# Refining a Nanobody Against an Archaeal Phosphoesterase, One Side Chain at a Time

The target is a phosphoesterase from unclassified Candidatus Altiarchaeales, and the sequence shown may be one domain of it. The binder is a nanobody, a single antibody domain that touches its target mainly through three loops, CDR1, CDR2 and CDR3. Residues are numbered sequentially along each chain shown, not by an antibody scheme.

Target sequence: MTKIGIISDTHIPTAAEEIPEPVLDEFSNVDEILHAGDFVSIEVLNILRDIAPTTGVKGNMDLFEVKMPAYRELKIGDLKIGLIHNAGSYRENPVKNPLNLAKSKGVDVLVYGHTHARFMKKIDDILLLNPGSPTSADSMGFMTAEICGKEIKVNIFEI

Starting nanobody: QVQLQESGGGLVQAGGSLRLSCAASGRTDDIAAMAWFRQTPGKEREFVAAIDWSDGSTLYADSVKGRLTISRGNAKNTVSLQMNVLKPDDTAVYYCAALVISGYEADDYWGQGTQVTVSS

The predicted pose of the binder on its target:
Amino acid sequence: MTKIGIISDTHIPTAAEEIPEPVLDEFSNVDEILHAGDFVSIEVLNILRDIAPTTGVKGNMDLFEVKMPAYRELKIGDLKIGLIHNAGSYRENPVKNPLNLAKSKGVDVLVYGHTHARFMKKIDDILLLNPGSPTSADSMGFMTAEICGKEIKVNIFEI
Amino acid sequence: QVQLQESGGGLVQAGGSLRLSCAASGRTDDIAAMAWFRQTPGKEREFVAAIDWSDGSTLYADSVKGRLTISRGNAKNTVSLQMNVLKPDDTAVYYCAALVISGYEADDYWGQGTQVTVSS
């Protein structure tokens, strides 16, 4: 069983001065951390990497000079997980573009951000996960997940 | 590729104003953000301001808050930096930057820079 932390759109220092303590508490026991972009300070990545191996992708405001790809794939247990910041327009249909992207990449799980709106839905055996933002005013949150083989259990945390 | 061209630099007395502009050309459809950085001789390039292309949100370095304003220009794929109440410490080469995110790749592009000189 592999436990992962899932976070996005931290926007430090623009939205908050530091990573919220509940994030650090819950991530202290994870095996890996996924960050779906908009850190904004590279120091966020450094802090998370002191806790656990951290995989990140660049978001829209990540103009730091450290090289980081826009899309990454990981295999955890028997699941193929895609990681991207912007999964396409969501205004008319929050499922359509993320689902099409996940299908085009052939992933079992797509983790994304950008919207600052928490979203979780399983469609056609594909799990769409957007943890929202731990620092946004509307609904501050993040996620963890436990993976064993092809099974995944998502835990949602509100701050 | 993306090419960036800065304009609007020059000599100004302390307390004065300048407006910098930057135009992006080439493969510009996937611009995610545009930004201004500056550099003085012997120092590393420092962040000044950025604007998110999707929602227009802005970010500023503490040293320039309240004096410098980044905004989208009137022409497509342009960004401006309105610089007010200039100080001698603002003297630097100002660089425009663009973050382009396309598919799997994220690439930074930089202009050649424009000199701003603030005399006392």
């Amino acid at each position: 069983m592999t436990k992962i932390g899932i976070i996005s759109d931290t926007h430090i220092p623009t939205a908050a001065e530091e990573i919220p303590e509940p994030v650090l508490d819950e991530f202290s026991n994870v095996d890996e951390i996924l960050h779906a972009g908009d850190f904004v300070s590279i120091e966020v990545l450094n802090i998370l990497r002191d806790i656990a191996p951290t995989t990140g992708v660049k978001g829209n405001m990540d103009l730091f000079e450290v090289k980081m790809p826009a899309y990454r794939e990981l295999k955890i247990g028997d699941l193929k997980i895609g990681l991207i910041h912007n999964a396409g327009s969501y205004r008319e249909n929050p499922v359509k573009n993320p689902l099409n992207l996940a299908k085009s990449k052939g992933v079992d799980v797509l983790v994304y951000g950008h919207t600052h709106a928490r979203f979780m839905k399983k469609i056609d055996d594909i799990l769409l996960l957007n943890p929202g933002s731990p620092t946004s005013a509307d609904s501050m949150g993040f996620m963890t997940a436990e993976i064993c083989g092809k099974e995944i259990k998502v835990n949602i945390f509100e701050i | 590729q993306v090419q960036l061209q800065e304009s609007g630099g020059g000599l100004v007395q302390a307390g004065g104003s300048l407006r910098l502009s930057c135009a992006a050309s080439g493969r510009t459809d996937d611009i995610a953000a545009m930004a201004w950085f500056r550099q003085t001789p012997g120092k590393e390039r420092e962040f000044v301001a950025a604007i998110d292309w999707s929602d227009g949100s802005t970010l500023y370095a503490d040293s320039v808050k309240g004096r410098l304003t980044i905004s989208r220009g009137n022409a497509k794929n342009t960004v401006s930096l309105q610089m007010n109440v200039l100080k001698p410490d603002d003297t630097a080469v100002y660089y425009c930057a663009a973050l382009v995110i396309s598919g799997y790749e994220a690439d930074d592009y930089w202009g050649q820079g424009t000199q701003v000189t603030v005399s006392s």

## The site and the starting contacts

The target site is built mostly from loops, including the stretch K58 to L63 and the pair A70 and Y71, with a helix carrying L101, S104 and K105 alongside. It mixes greasy side chains (M61, L63) with positive charges (K58, K105).

In the starting design, CDR1 placed A32 against target N60, and A33 and A35 against L63. CDR2 set D52 on M61 and L59 on T14. In CDR3, L99 met L63, A106 lay against K58, and D108 formed a salt bridge with K58. Y104 paired backbone to backbone with A70, touched Y71 and K105, and hydrogen-bonded to K105.

Structures and binding effects alike come from computer prediction; they are reasoned estimates, and nothing here was measured.

Each variant below changed the current lead, meaning the best design up to that point.

## CDR1 and CDR3 around N60 and K58

The first substitution was A32→G, in CDR1. It was disfavored by the calculation, so A32 stayed. The alanine had rested against target N60; with glycine, the model no longer settled on a confident placement of the nanobody. Glycine offers less surface to N60, but that small loss alone does not clearly explain the result.

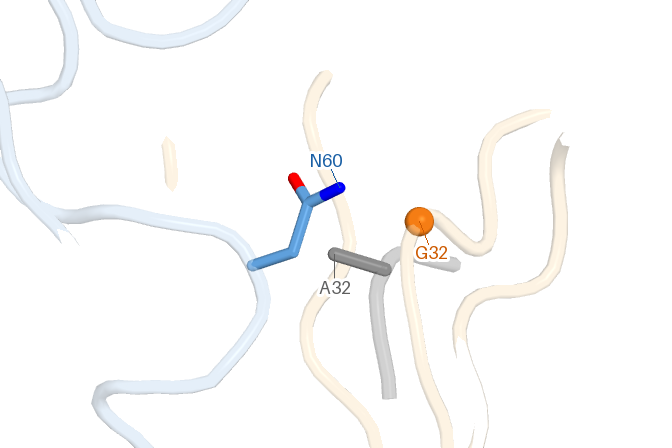
A32→G beside target residue N60, with the old side chain in gray, the new one in orange and the target in blue. In every panel, a dashed line is a polar contact in that particular model; some don't hold up in repeat predictions, and the text doesn't count them.

The next variant combined A35→L in CDR1 with I101→M, Y104→I and D108→Y in CDR3. It was predicted to impair binding, and the current lead was kept. Again the binder could not be placed confidently. Y104→I removed a side chain that hydrogen-bonded to K105, and D108→Y removed the negative partner of K58, so lost polar and charged contacts may have contributed. The four changes came together, and none can be blamed individually.

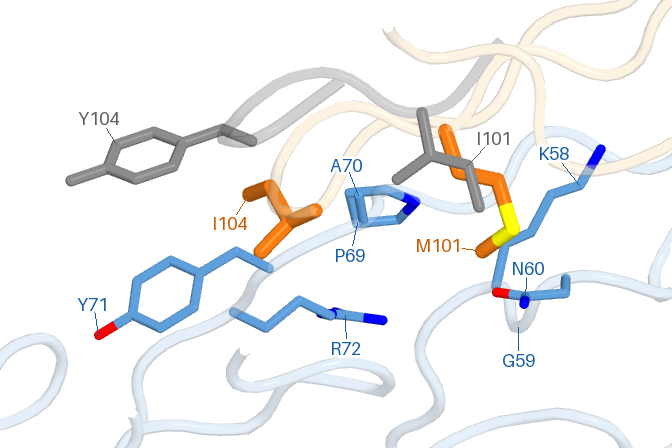
Y104→I and I101→M, laid onto the earlier design's pose, near target residues K58, G59, N60, P69, A70, Y71 and R72.

## Positions 104 and 101 in CDR3

Y104→L was tested alone, and the calculation saw no real difference; Y104 was retained. Leucine kept the backbone pairing with A70 and the contact with Y71, but lost both the packing and the hydrogen bond to K105. The retained contacts may have been enough to hold the prediction level.

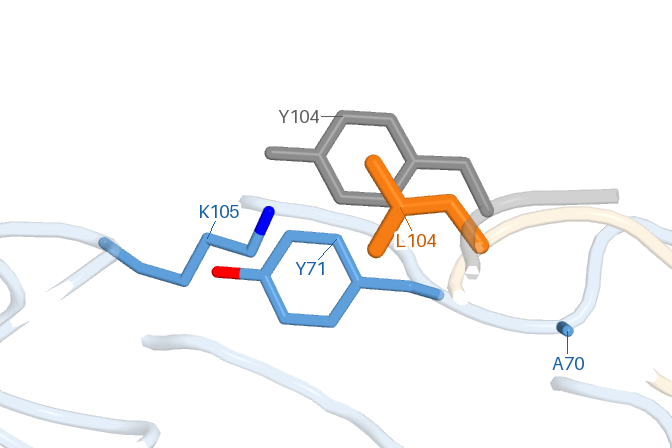
Y104→L near target residues A70, Y71 and K105.

I101→L swapped one greasy side chain for another of equal size. Predicted binding was essentially unchanged, and I101 remained. Both residues only grazed K58, G59, N60 and A70, which fits the flat result, although neighboring A106 gained a contact with P69.

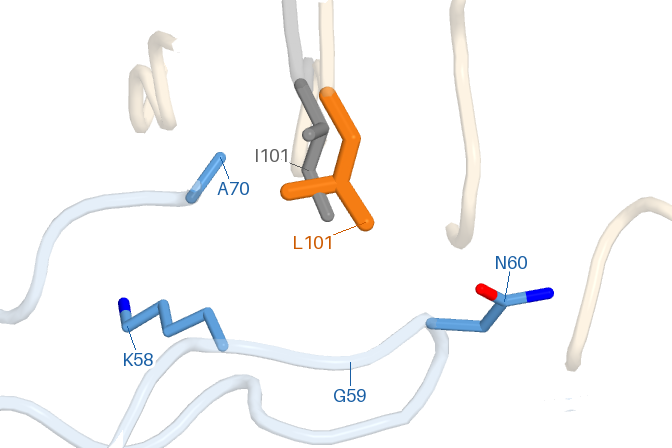
I101→L near target residues K58, G59, N60 and A70.

## CDR2 facing N60 and M61

S54→G removed a small polar side chain from CDR2. It was neither favored nor disfavored to any meaningful degree, and the serine stayed. S54 had made only slight contact with target N60, and glycine made no steady contact, so there was little to lose.

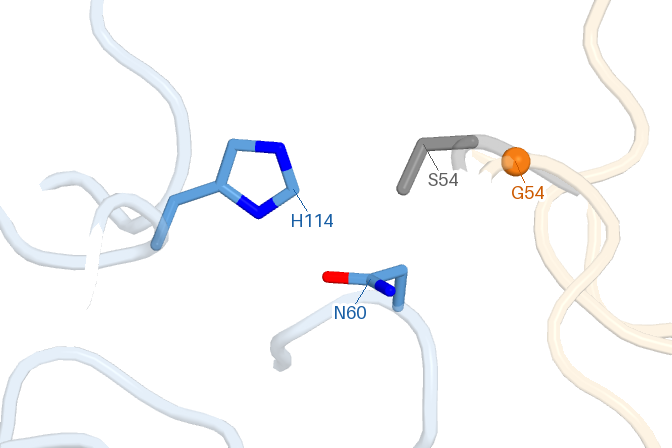
S54→G near target residues N60 and H114.

D52→W, also in CDR2, put a large aromatic ring where a small acid had rested on M61. The calculation disfavored it, and D52 was kept. No confident placement emerged for the tryptophan version; its bulk may not have fitted there.

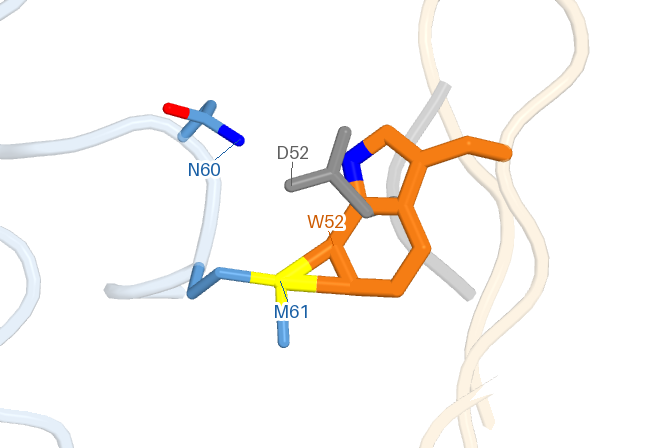
D52→W near target residues N60 and M61.

## Position 97 and the L63 pocket wall

A97→F, at the start of CDR3, was strongly favored by the calculation and became part of the current lead. The alanine had made no steady contact with the target, whereas the phenylalanine packed against L63. A large greasy ring meeting a greasy leucine is a plausible source of the gain.

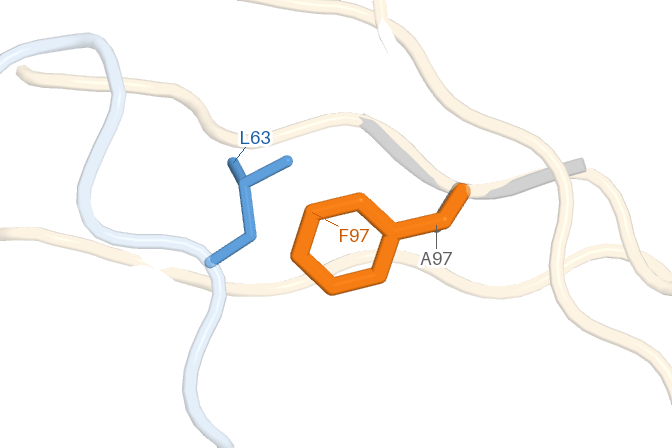
A97→F beside target residue L63.

F97→V then kept the position greasy but made it smaller. It was predicted to impair binding greatly, so F97 stayed. Valine lost the contact with L63, just as alanine had lacked it, which suggests that size matters here as well as greasiness.

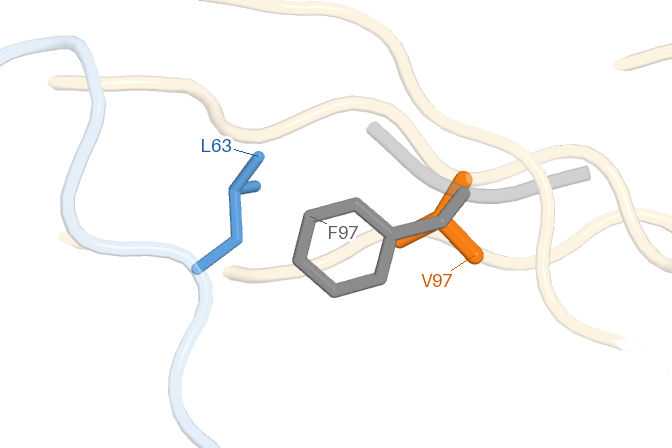
F97→V beside target residue L63.

## CDR3 against A70, Y71 and K105

Y104→N replaced an aromatic ring with a small polar side chain. It was favored by the calculation, and N104 entered the current lead. Asparagine kept the hydrogen bond to K105 and the contact with Y71, and the backbone pairing now reached Y71 as well as A70. Packing on K105 was lost, and binder D52 now sat near target D38, two like charges. The retained polar bond may help explain why asparagine fared better than leucine had.

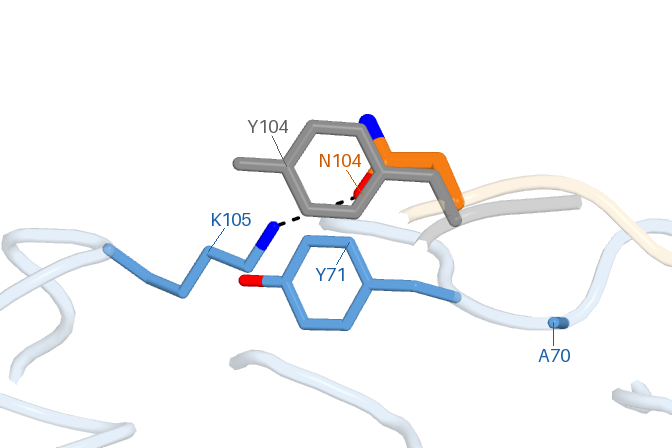
Y104→N near target residues A70, Y71 and K105.

The following variant joined D52→N and S57→I in CDR2 with L99→R and N104→F in CDR3. Together they were predicted to improve binding, and all four were carried forward. N52 kept its hydrogen bond to N60 and its packing on M61 while shedding the charge near D38. I57 packed on T14. R99 lay against K58 despite their like charges, and its side chain hydrogen-bonded to the backbone of G59 and D62. F104 packed on Y71, I84, L101 and K105, giving up the asparagine's hydrogen bonds. D107 also lost a salt bridge with K67. Broader greasy contact and relief of the D52–D38 repulsion are both possible reasons, but this variant cannot divide the credit.

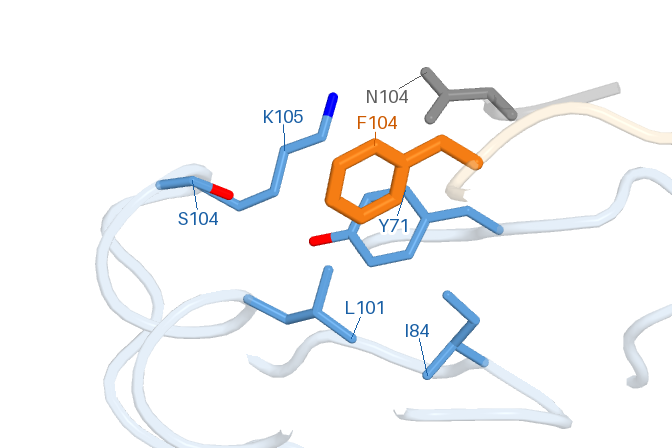
N104→F near target residues Y71, I84, L101, S104 and K105.

I101→V shortened a greasy side chain in the middle of CDR3. The calculation disfavored it strongly, and I101 was kept. Isoleucine had packed on G59; valine only grazed N60. A50 lost M61 and A106 lost K58, though L59 gained V40. The smaller side chain may have left a gap, whereas leucine, of equal size to isoleucine, had been tolerated in an earlier lead.

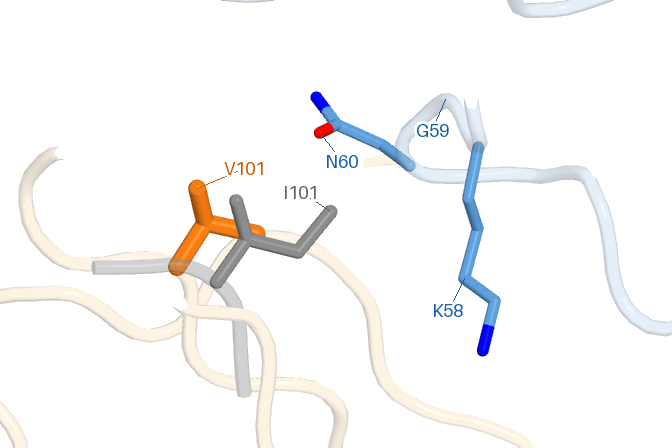
I101→V near target residues K58, G59 and N60.

F104→Y added a single hydroxyl group to the ring. Predicted binding fell sharply, and F104 stayed in place. Tyrosine still packed on Y71, L101 and K105 but lost I84, while contacts by L59 with P13 and A106 with K58 also disappeared. The polar hydroxyl may sit poorly beside greasy I84.

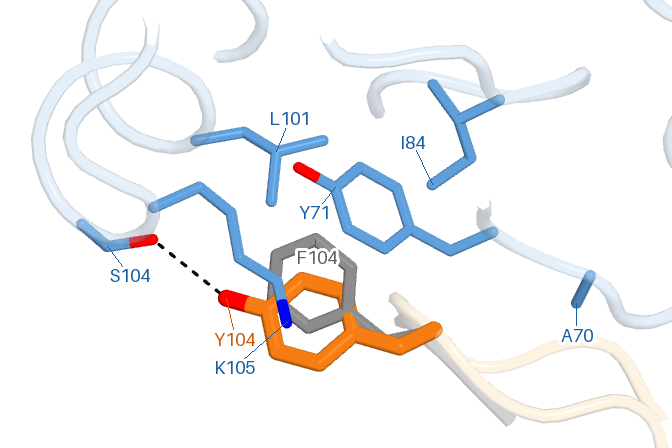
F104→Y near target residues A70, Y71, I84, L101, S104 and K105.

## Combined changes across the three loops

One variant carried A32→N, N52→H, S54→G and R99→Q. It was strongly disfavored by the calculation, leaving the current lead untouched. The model found no confident placement, so the new contacts cannot be read. Glutamine is shorter than arginine and might not keep the bonds to G59 and D62, but no single substitution can be held responsible.

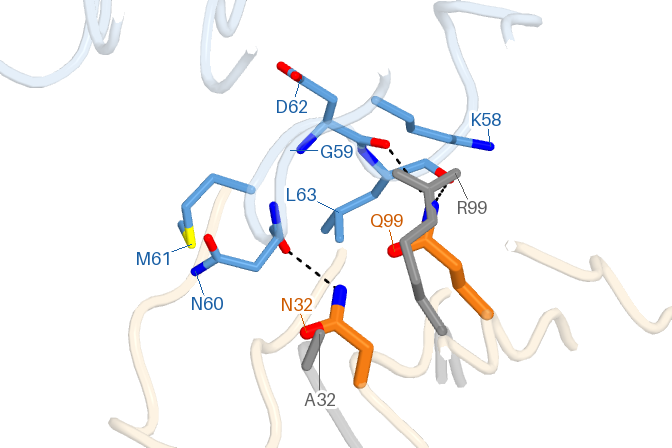
R99→Q and A32→N near target residues K58, G59, N60, M61, D62 and L63.

Another carried A32→N, N52→D, F104→W and D108→L. This too was predicted to impair binding severely, and none of it was adopted. Confidence in the placement was lost again. N52→D restored a negative charge in the region of D38, and D108→L removed the one facing K58; either might have hurt, as might the larger ring at 104, but the set cannot separate them.

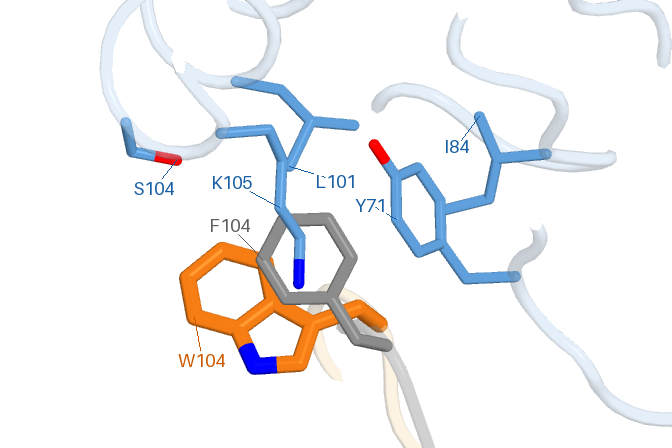
F104→W near target residues Y71, I84, L101, S104 and K105.

## CDR2 positions 57 and 50

I57→T made the side chain smaller and more polar. The calculation rated it level with the current lead, which kept I57. Threonine lost the packing on T14 and only brushed M61, and A106 let go of K58. The T14 contact therefore seems to add little to the prediction.

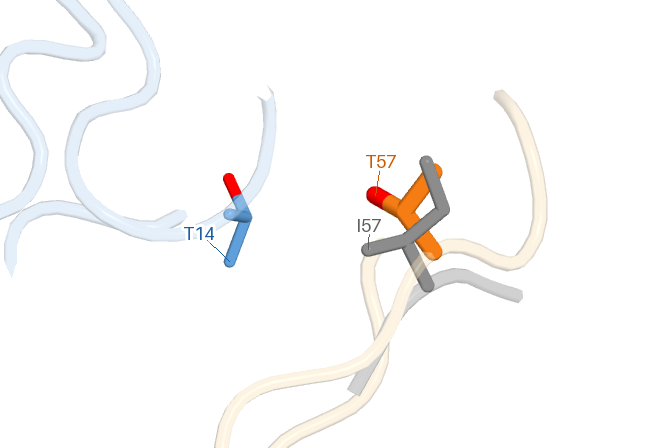
I57→T beside target residue T14.

A50→P put a bulkier ring where alanine had packed on M61. It was heavily disfavored by the calculation, and A50 remained. No confident placement resulted; there may be little room for a larger residue.

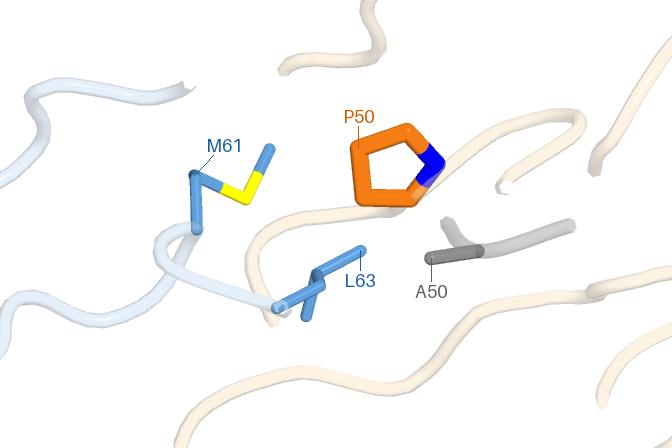
A50→P near target residues M61 and L63.

## CDR1 position 32 and N60

A32→G was tried again, now within the much-changed current lead. This time it was predicted to improve binding, and G32 was adopted. Glycine only grazed N60, but A33 now packed there, and I101 packed on K58 and made a hydrogen bond from its backbone to N86. In exchange, N52 lost its hydrogen bond to N60 and A106 its contact with K58. The smaller residue may have let its neighbors settle closer, a benefit that evidently depends on the surrounding sequence.

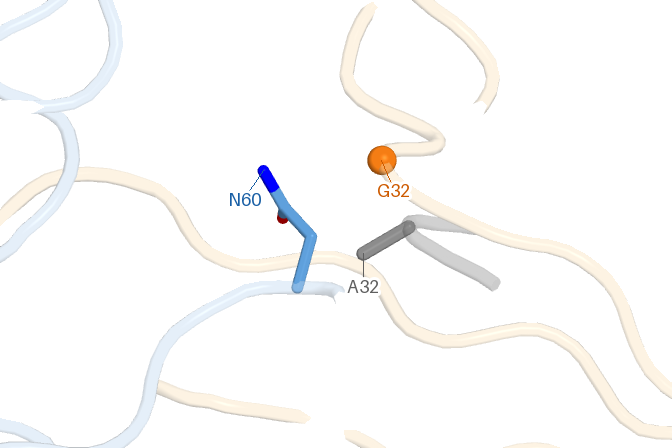
A32→G beside target residue N60.

## The final design

The last lead is the best design overall, and the calculation strongly favors it over the start. It carries A32→G, D52→N, S57→I, A97→F, L99→R and Y104→F, the last reached by way of asparagine.

Final nanobody: QVQLQESGGGLVQAGGSLRLSCAASGRTDDIGAMAWFRQTPGKEREFVAAINWSDGITLYADSVKGRLTISRGNAKNTVSLQMNVLKPDDTAVYYCFARVISGFEADDYWGQGTQVTVSS

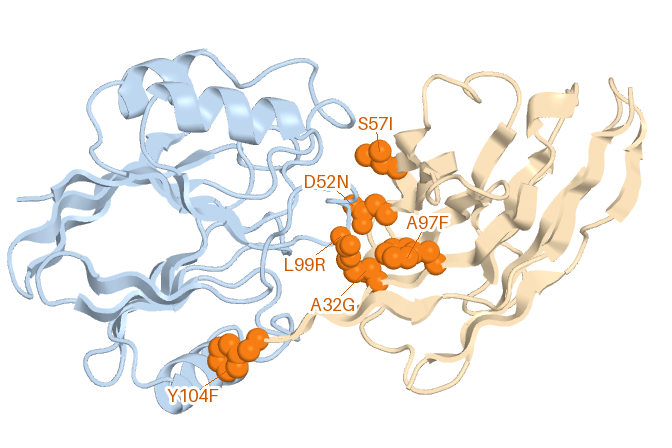
The whole final complex, with the target in pale blue, the binder in pale orange and the side chains that differ from the start as orange spheres.

## What this target wants from a binder

The predictions favor a binder whose CDR3 carries most of the interface. Position 97 wants a large greasy ring against target L63; alanine and valine both fell short. Position 104 wants phenylalanine in the final setting, spread over Y71, I84, L101 and K105. Tyrosine was clearly worse there, though asparagine had beaten it earlier, so the best choice depends on the surroundings. Position 101 wants a greasy side chain of full size, since valine was costly.

Arginine at 99 is promising, as it can bond to the backbone of G59 and D62, but it was never tested alone and sits near the like-charged K58. Asparagine at 52 is similarly plausible but unproven by itself.

CDR2 and CDR1 seem to need compact residues near M61 and N60. Alanine suits position 50, where proline failed, and tryptophan failed at 52. Glycine at 32 helped only in the later background. Positions 54 and 57 look forgiving.

What to avoid, on these predictions, is bulk against M61, shrinking the greasy residues at 97 and 101, and a hydroxyl on the ring at 104. Negative charge near D38 and loss of the acid at 108 deserve caution too, though the evidence for both is tangled with other changes.